The target is a phage tail assembly chaperone.

Target sequence: MAKIKIAQNPTFKAPVMIPRIGEAAVKVEFEFKYMDRTELAEMFGRWNKVRAELNSKHTDDGITWQEVTASEIALQVEQIKDVVTGWSFDDKFTDEAVAALVTTCVGAPQAVIDAYQSAYDPARLGN

Starting nanobody, numbered sequentially along the chain: QVQLVESGGGLVQPGGSLRLSCAASGRTSGIKVMNWVRQPPGKGLEWVSGIYIHLDIPVYADSVEGRFTIIRDNDKKMVYLQMTSLKTEDTAVYYCAKDTSSGFIFFGGFDSEGQGTQVTVSS

Predicted structure:
């Protein structure tokens, strides 16, 4: 007999469409960390506090586009590392590979985070 | 095509309360986050609060945490901002703003702006 437990699996998989220059996006399977509502609230709180700090700094005199870009990259790398535990890229899943993904595939970080959030949507209605 | 309409602003004394409403209409199924932002007189936009619509997880700026509550009603396509213990520095035009991505107010604007609703806190 199968037992039904409240606990979720510690990870789950979902496909992410990764943008490619001049080509159709490529489907890559990502392995994501499951977080309960308390853990998600803490993580989203951290992300929004970092975003608020960056927005304040980006209004300062003397900030450069290079500094803005570096800050955005760092936030996106942190977001991916917070929620992803693996992927089906041929590249090994390492901090260096995450940075490469963020810098090379401009739309990929957003696609990854959107896929993570969508996995928690209880109503998958195409309304 | 999403339309957002803010309402509920007004004039109140310090310590008072107001409840702002944001009505969403049109193709709302892609909305993942709803935010309240405000523009104080002579200043730029300031993020106030957001809510991850599907997770029902609110997030607040430090300046309003403990005083403001963001509330969603997905069935009615409404988001509210319950404001209490209002201060003169809360005076601003308040806007709701949607995001179809994962939960940030991006610098440089937001998708679909209404006219906003004026909140004035003065004695």
């Amino acid at each position: 007999m199968a037992k039904i437990k409240i606990a979720q699996n510690p990870t789950f998989k979902a496909p992410v469409m990764i943008p490619r220059i001049g080509e159709a996006a490529v489907k890559v399977e990502f392995e994501f960390k499951y977080m309960d509502r308390t853990e998600l609230a803490e993580m989203f709180g951290r992300w929004n506090k970092v975003r608020a700090e960056l927005n304040s700094k980006h209004t300062d005199d003397g900030i450069t586009w290079q500094e803005v870009t570096a800050s955005e990259i760092a936030l996106q790398v942190e977001q991916i590392k917070d929620v992803v535990t693996g992927w089906s890229f041929d590249d090994k899943f390492t901090d260096e590979a995450v940075a490469a993904l963020v810098t090379t595939c401009v739309g990929a970080p957003q696609a990854v985070i959107d896929a993570y959030q969508s996995a928690y949507d209880p109503a998958r209605l195409g309304n | 095509q999403v339309q957002l309409v803010e309402s509920g602003g007004g004039l109140v004394q310090p310590g008072g309360s107001l409840r702002l409403s944001c009505a969403a209409s049109g193709r709302t199924s892609g909305i993942k986050v709803m935010n309240w932002v405000r523009q104080p007189p002579g200043k730029g936009l300031e993020w106030v609060s957001g809510i991850y619509i599907h997770l029902d997880i609110p997030v607040y700026a430090d300046s309003v945490e403990g005083r403001f509550t963001i509330i969603r009603d997905n069935d009615k396509k409404m988001v509210y901002l319950q404001m209490t213990s209002l201060k003169t520095e809360d005076t601003a035009v308040y806007y709701c703003a949607k995001d179809t991505s994962s939960g940030f107010i991006f610098f440089g604007g937001f998708d679909s702006e209404g006219q906003g609703t004026q909140v004035t806190v003065s004695s």

All structures and binding effects here are model predictions, and experiments might show something different.

## Round 1

In the binder, threonine in place of Tyr52 (CDR2) and glutamine in place of Ser102 (CDR3) are predicted to diminish binding. The variant cannot be placed reliably. Threonine probably falls short of target Phe44 and Asn48, which the tyrosine reaches, while glutamine may disrupt the serine's hydrogen bonds to target Asp114 and Gln117. The starting design remains the running best.

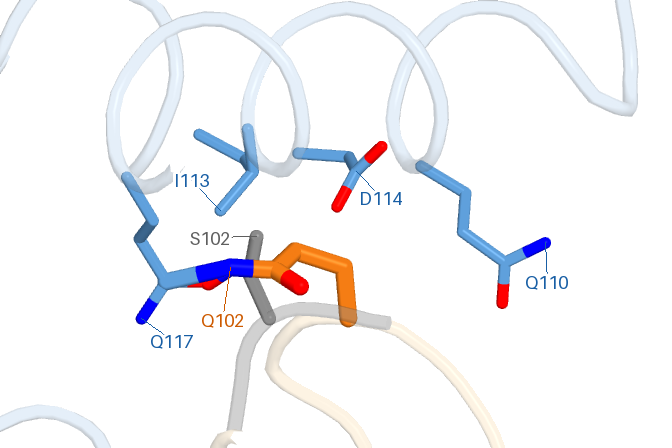
Glutamine (orange) in place of Ser102 (gray), with target Asp114 and Gln117 (blue). These views use one predicted model apiece and draw its polar contacts as dashes; the discussion ignores those that don't recur across predictions.

## Round 2

Predicted affinity is much higher with leucine in place of both His54 and Phe107, phenylalanine in place of Leu55 and asparagine in place of Ser101. Binder position 55 loses a backbone hydrogen bond to target Arg37 but adds packing against target Leu40 and Gln117, while binder Leu54 reaches target Tyr120. Binder Leu107 leaves target Val68 for Arg51, Leu54, His58 and Glu72, hydrogen-bonding to the last through its backbone. Better nonpolar fit in both loops plausibly contributes, though no substitution is isolated. This becomes the running best.

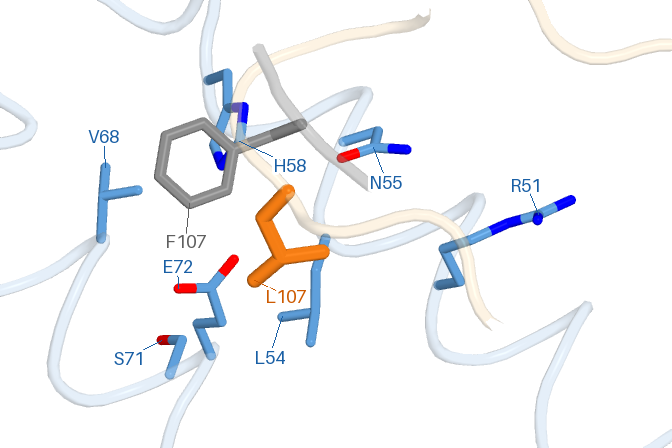
Leucine in place of Phe107, with target Arg51, His58 and Glu72, the old binder overlaid on the new pose.

## Round 3

Isoleucine in place of both Val33 and Leu54, alanine in place of Gly103 and serine in place of Gly109 lower predicted affinity. Binder Ile54 adds target Gln117 and binder Ala103 meets target Ile113, but CDR3 loses some packing against target Arg51, Leu54 and Glu72, which may outweigh those gains.

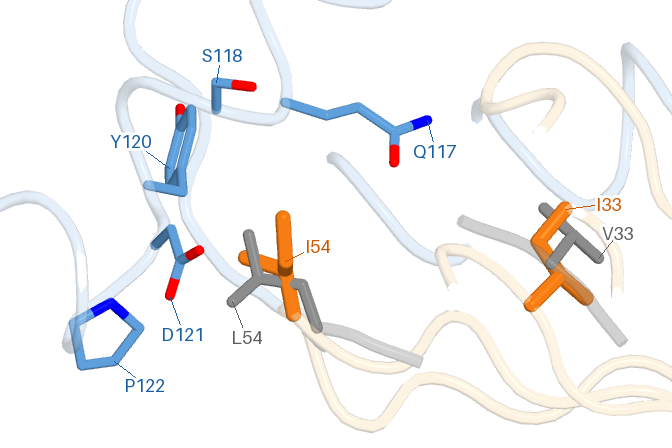
Isoleucine in place of Leu54 and Val33, with target Gln117, Tyr120 and Asp121.

## Round 4

With methionine in place of Leu54 and tyrosine in place of Val59, the nanobody is much less likely to bind, by the model. These positions lose target Tyr120 and Phe44, respectively, and the salt bridge from binder Asp62 to target Lys49 disappears. The bulkier tyrosine may push the neighboring framework away.

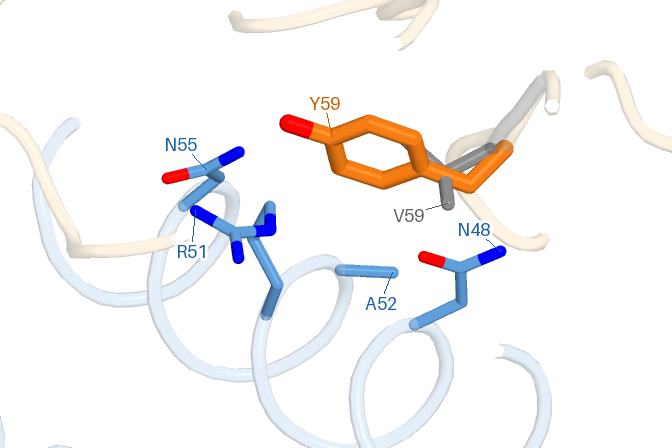
Tyrosine in place of Val59, with target Asn48, the old binder overlaid on the new pose.

## Round 5

Serine in place of Leu54 and valine in place of Gly108 are predicted to diminish binding sharply. The small, polar serine exchanges target Tyr120 and Asp121 for Gln117. Valine reaches target His58, but other CDR3 contacts with target Arg51, Glu72 and Gln117 vanish, suggesting a poorer fit for both loops.

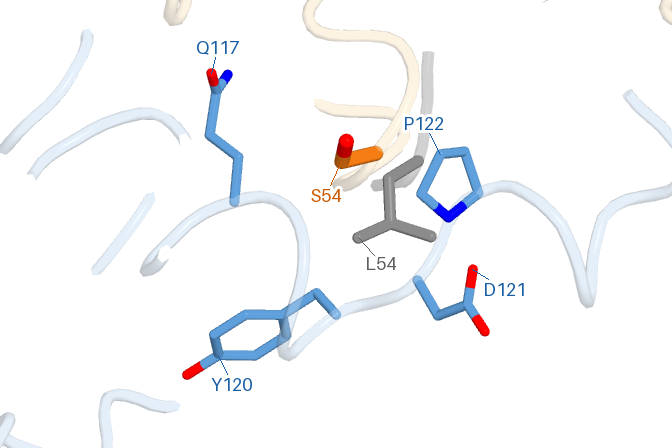
Serine in place of Leu54, with target Gln117, Tyr120 and Asp121.

## Round 6

Tyrosine in place of both Lys32 and Phe110, phenylalanine in place of Tyr52 and tryptophan in place of Phe55 give much lower predicted affinity. No dependable binding arrangement emerges. Possible causes include removing the CDR1 charge that pairs with target Asp114 and the hydroxyl suited to bonding with target Asn48.

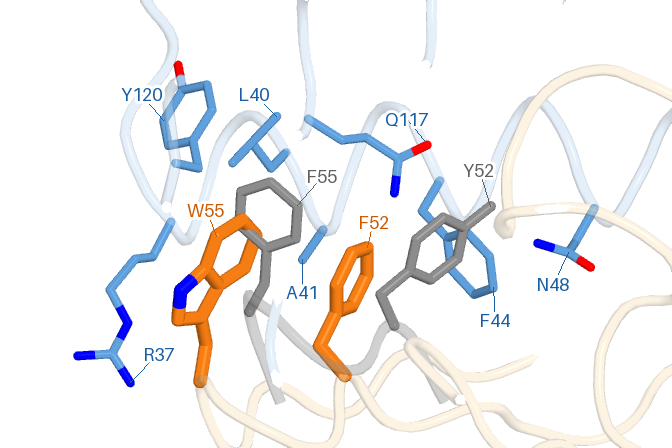
Tryptophan in place of Phe55 and phenylalanine in place of Tyr52, with target Phe44 and Asn48.

## Round 7

Glycine in place of Leu54, proline in place of Asn101, tryptophan in place of Ser102 and tyrosine in place of Phe110 are predicted to diminish binding. Glycine trades packing against target Tyr120 and Asp121 for a backbone hydrogen bond with Ala123. Tryptophan meets target Val106 and Gly107 instead of bonding to Gln117. The new contacts apparently do not compensate.

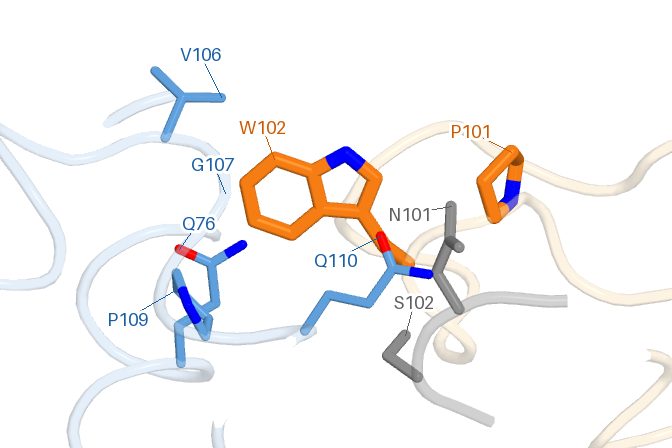
Tryptophan in place of Ser102 and proline in place of Asn101, with target Val106 and Gln110, the old binder overlaid on the new pose.

## Round 8

With threonine in place of both Lys32 and Gly109, arginine in place of Thr100 and glutamine in place of Leu107, predicted affinity is far lower. The salt bridge to target Asp114 is gone, and polar glutamine offers a hydrogen bond to target Arg51 where leucine packs broadly. Either loss could matter.

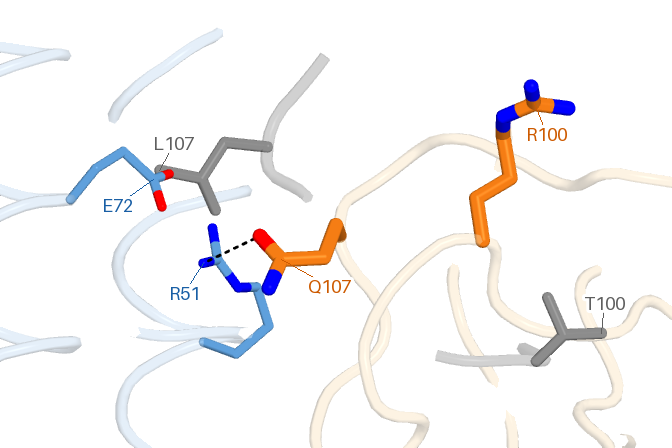
Glutamine in place of Leu107 and arginine in place of Thr100, with target Arg51 and Glu72, the old binder overlaid on the new pose.

## Round 9

Isoleucine in place of Lys32 and leucine in place of Gly108 make binding much less likely, by the model. The binder shifts and its Leu108 reaches target Trp65, but uncharged isoleucine cannot pair with target Asp114, again suggesting that the salt bridge matters.

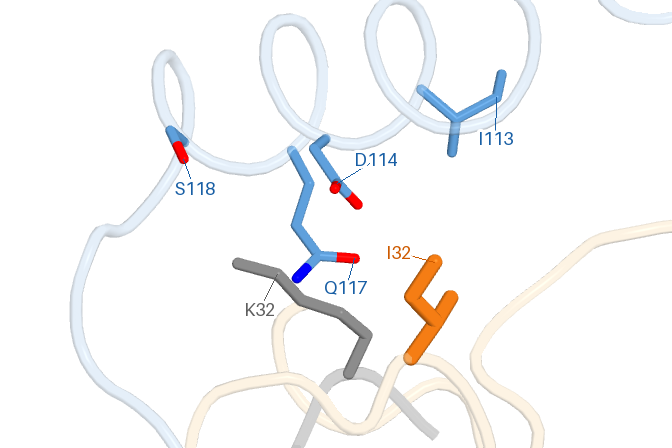
Isoleucine in place of Lys32, with target Asp114 and Gln117.

## Round 10

Tryptophan in place of Leu107 and serine in place of Gly109 leave predicted affinity about unchanged. The large ring keeps target Leu54 and His58 and exchanges Arg51 and Glu72 for the hydrophobic Trp65 and Val68, apparently an even trade. The round 2 design remains the running best.

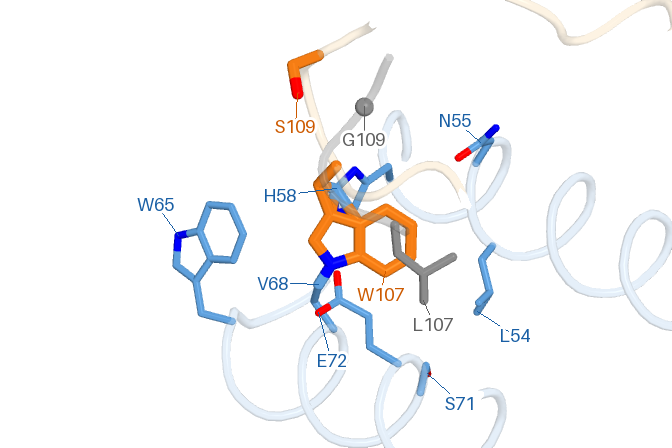
Tryptophan in place of Leu107 and serine in place of Gly109, with target His58, Trp65 and Val68.

## Round 11

Arginine in place of Tyr52 and valine in place of Leu107 are predicted to diminish binding greatly. The binder's placement is uncertain. Charged arginine may suit target Phe44 less than an aromatic ring does, and valine may be too short to reproduce leucine's packing.

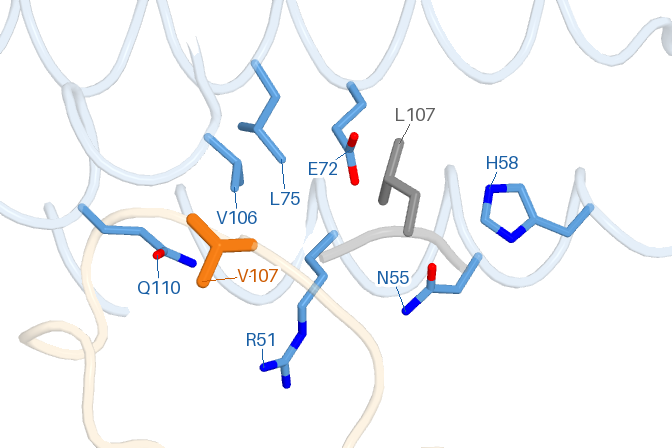
Valine in place of Leu107, with target Arg51 and Glu72, the variant overlaid on the earlier pose.

## Round 12

With threonine in place of Ile105 and serine in place of Gly109, the nanobody is about as likely to bind, by the model. Threonine only grazes target Arg51, while binder Asn101 gains a hydrogen bond to target Gln110. Isoleucine's packing against that arginine thus seems replaceable.

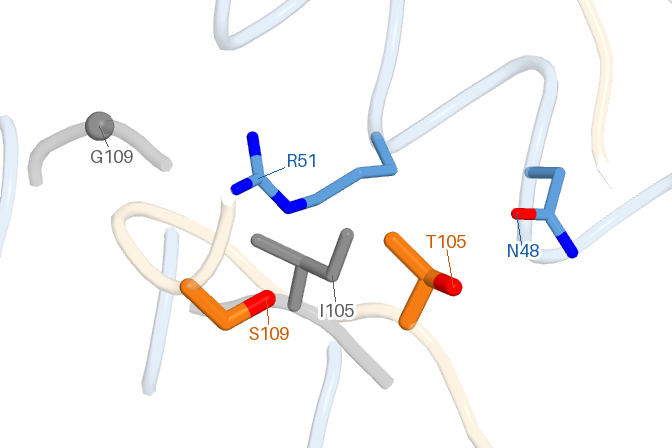
Threonine in place of Ile105 and serine in place of Gly109, with target Asn48 and Arg51.

## Round 13

Valine in place of Thr100, phenylalanine in place of Ser102 and alanine in place of both Gly103 and Gly108 hardly alter predicted affinity. In a shifted pose, binder Phe102 reaches target Phe44 and binder Ala103 hydrogen-bonds through its backbone to target Gln79. Packing lost elsewhere, including binder Phe55 against target Gln117, may cancel these gains.

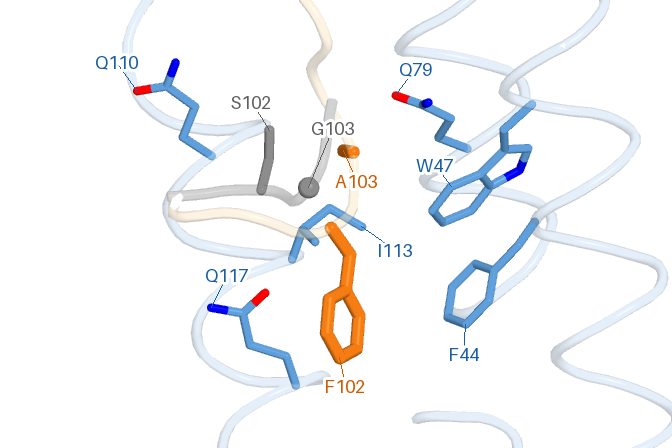
Phenylalanine in place of Ser102 and alanine in place of Gly103, with target Phe44 and Gln79.

## Round 14

Phenylalanine in place of Tyr52, asparagine in place of Phe55, arginine in place of Ser102 and aspartate in place of Ile105 lower predicted affinity markedly. Without a reliable complex the cause is unclear, but polar asparagine seems ill suited to target Leu40, Phe44 and Tyr120, which binder Phe55 covers.

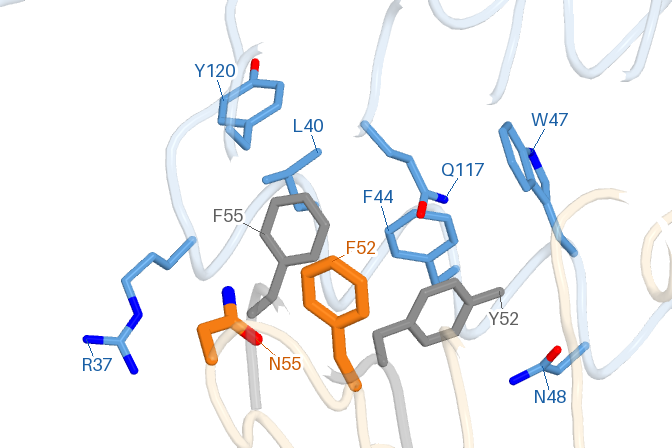
Asparagine in place of Phe55 and phenylalanine in place of Tyr52, with target Leu40, Phe44 and Tyr120.

## Round 15

Alanine in place of Ser102 and tryptophan in place of Ile105 have little predicted effect on binding. The backbone hydrogen bond to target Gln117 disappears, and binder position 105 moves from target Arg51 to Gln110. Both positions appear tolerant, and the running best stays.

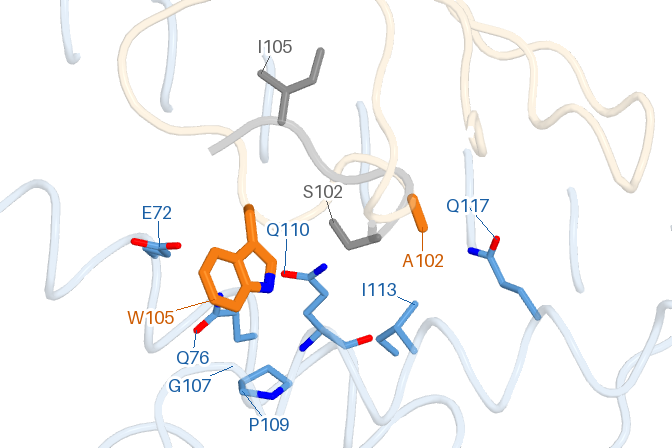
Tryptophan in place of Ile105 and alanine in place of Ser102, with target Gln110 and Gln117, the old binder overlaid on the new pose.

## Round 16

Histidine in place of both Phe55 and Leu107, proline in place of Val59 and tyrosine in place of Gly103 make binding far less likely, by the model. No pose is trustworthy. Histidine may be too polar for either packing site, and proline may distort the strand facing target Phe44 and Asn48.

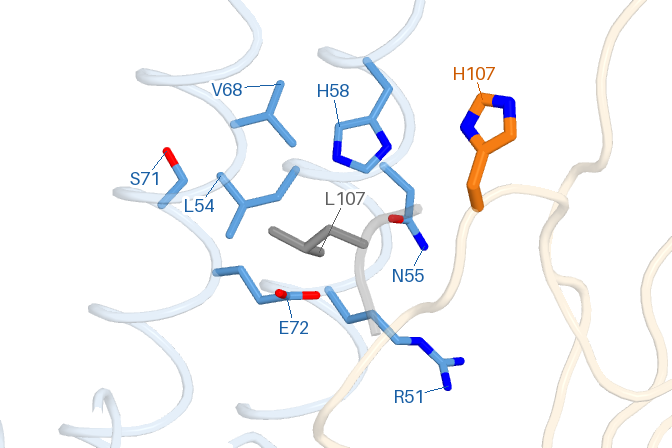
Histidine in place of Leu107, with target Leu54 and His58, the variant overlaid on the earlier pose.

## Round 17

With asparagine in place of both Phe55 and Gly109, leucine in place of Ile57 and tyrosine in place of Phe106, predicted affinity is much lower. The new contacts cannot be assigned. Binder Phe55 and Ile57 both cover target Leu40 and Phe44, so disturbed hydrophobic packing is plausible.

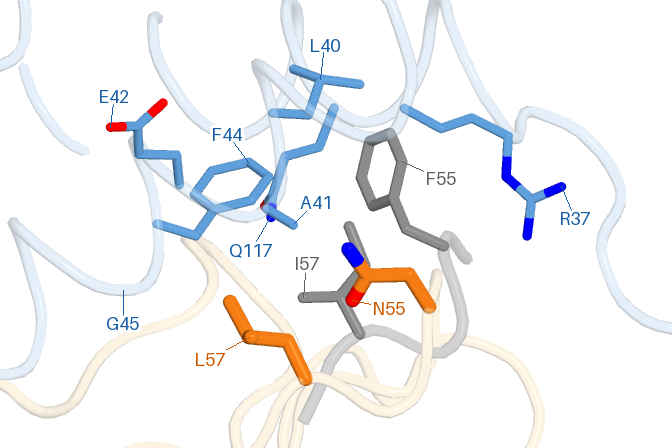
Leucine in place of Ile57 and asparagine in place of Phe55, with target Leu40, Ala41 and Phe44.

## Round 18

Alanine in place of Gly103 and leucine in place of Phe106 are predicted to boost binding. Both original residues only skim the target. Alanine, with its added methyl, now rests against target Pro109 and Gln110. Leucine fits against target Arg51, Leu54, Ser71 and Glu72, with a backbone hydrogen bond to the last. Binder Phe104 also gains a backbone hydrogen bond to target Gln76, suggesting that the pair seats CDR3 better. Both substitutions enter the running best.

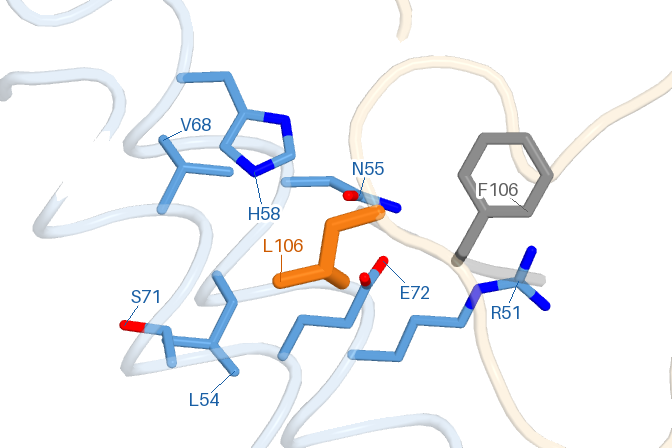
Leucine in place of Phe106, with target Arg51, Leu54, Ser71 and Glu72.

## Final design and target preferences

The best design overall combines rounds 2 and 18, and its predicted affinity is much higher than the starting nanobody's.

Final sequence: QVQLVESGGGLVQPGGSLRLSCAASGRTSGIKVMNWVRQPPGKGLEWVSGIYILFDIPVYADSVEGRFTIIRDNDKKMVYLQMTSLKTEDTAVYYCAKDTNSAFILLGGFDSEGQGTQVTVSS

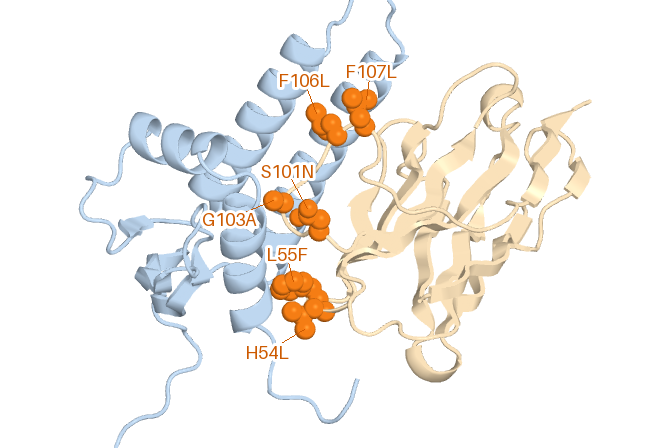
The final complex, with the target pale blue, the binder pale orange and substituted side chains as orange spheres.

The predictions favor hydrophobic coverage of two helical patches. In CDR2, aromatic Tyr52 and Phe55 with aliphatic Ile57 and Val59 surround target Phe44, and the tyrosine hydrogen-bonds to target Asn48. In CDR3, Phe104, Leu106 and Leu107 cover the surface around target Arg51, Leu54, His58 and Val68, while small Ala103 fits beside target Pro109. Complementary charges complete the interface: binder Lys32 with target Asp114, binder Asp62 and Glu65 with target Lys49, and binder Asp99 with target Arg51.

Binder positions 102 and 105 tolerate some variety, and 107 accepts tryptophan. The predictions disfavor removing the binder's Lys32 charge, replacing its Tyr52, Leu54 or Phe55, or putting a short or polar side chain at 107. Because substitutions always come in groups, these single-position preferences remain inferences.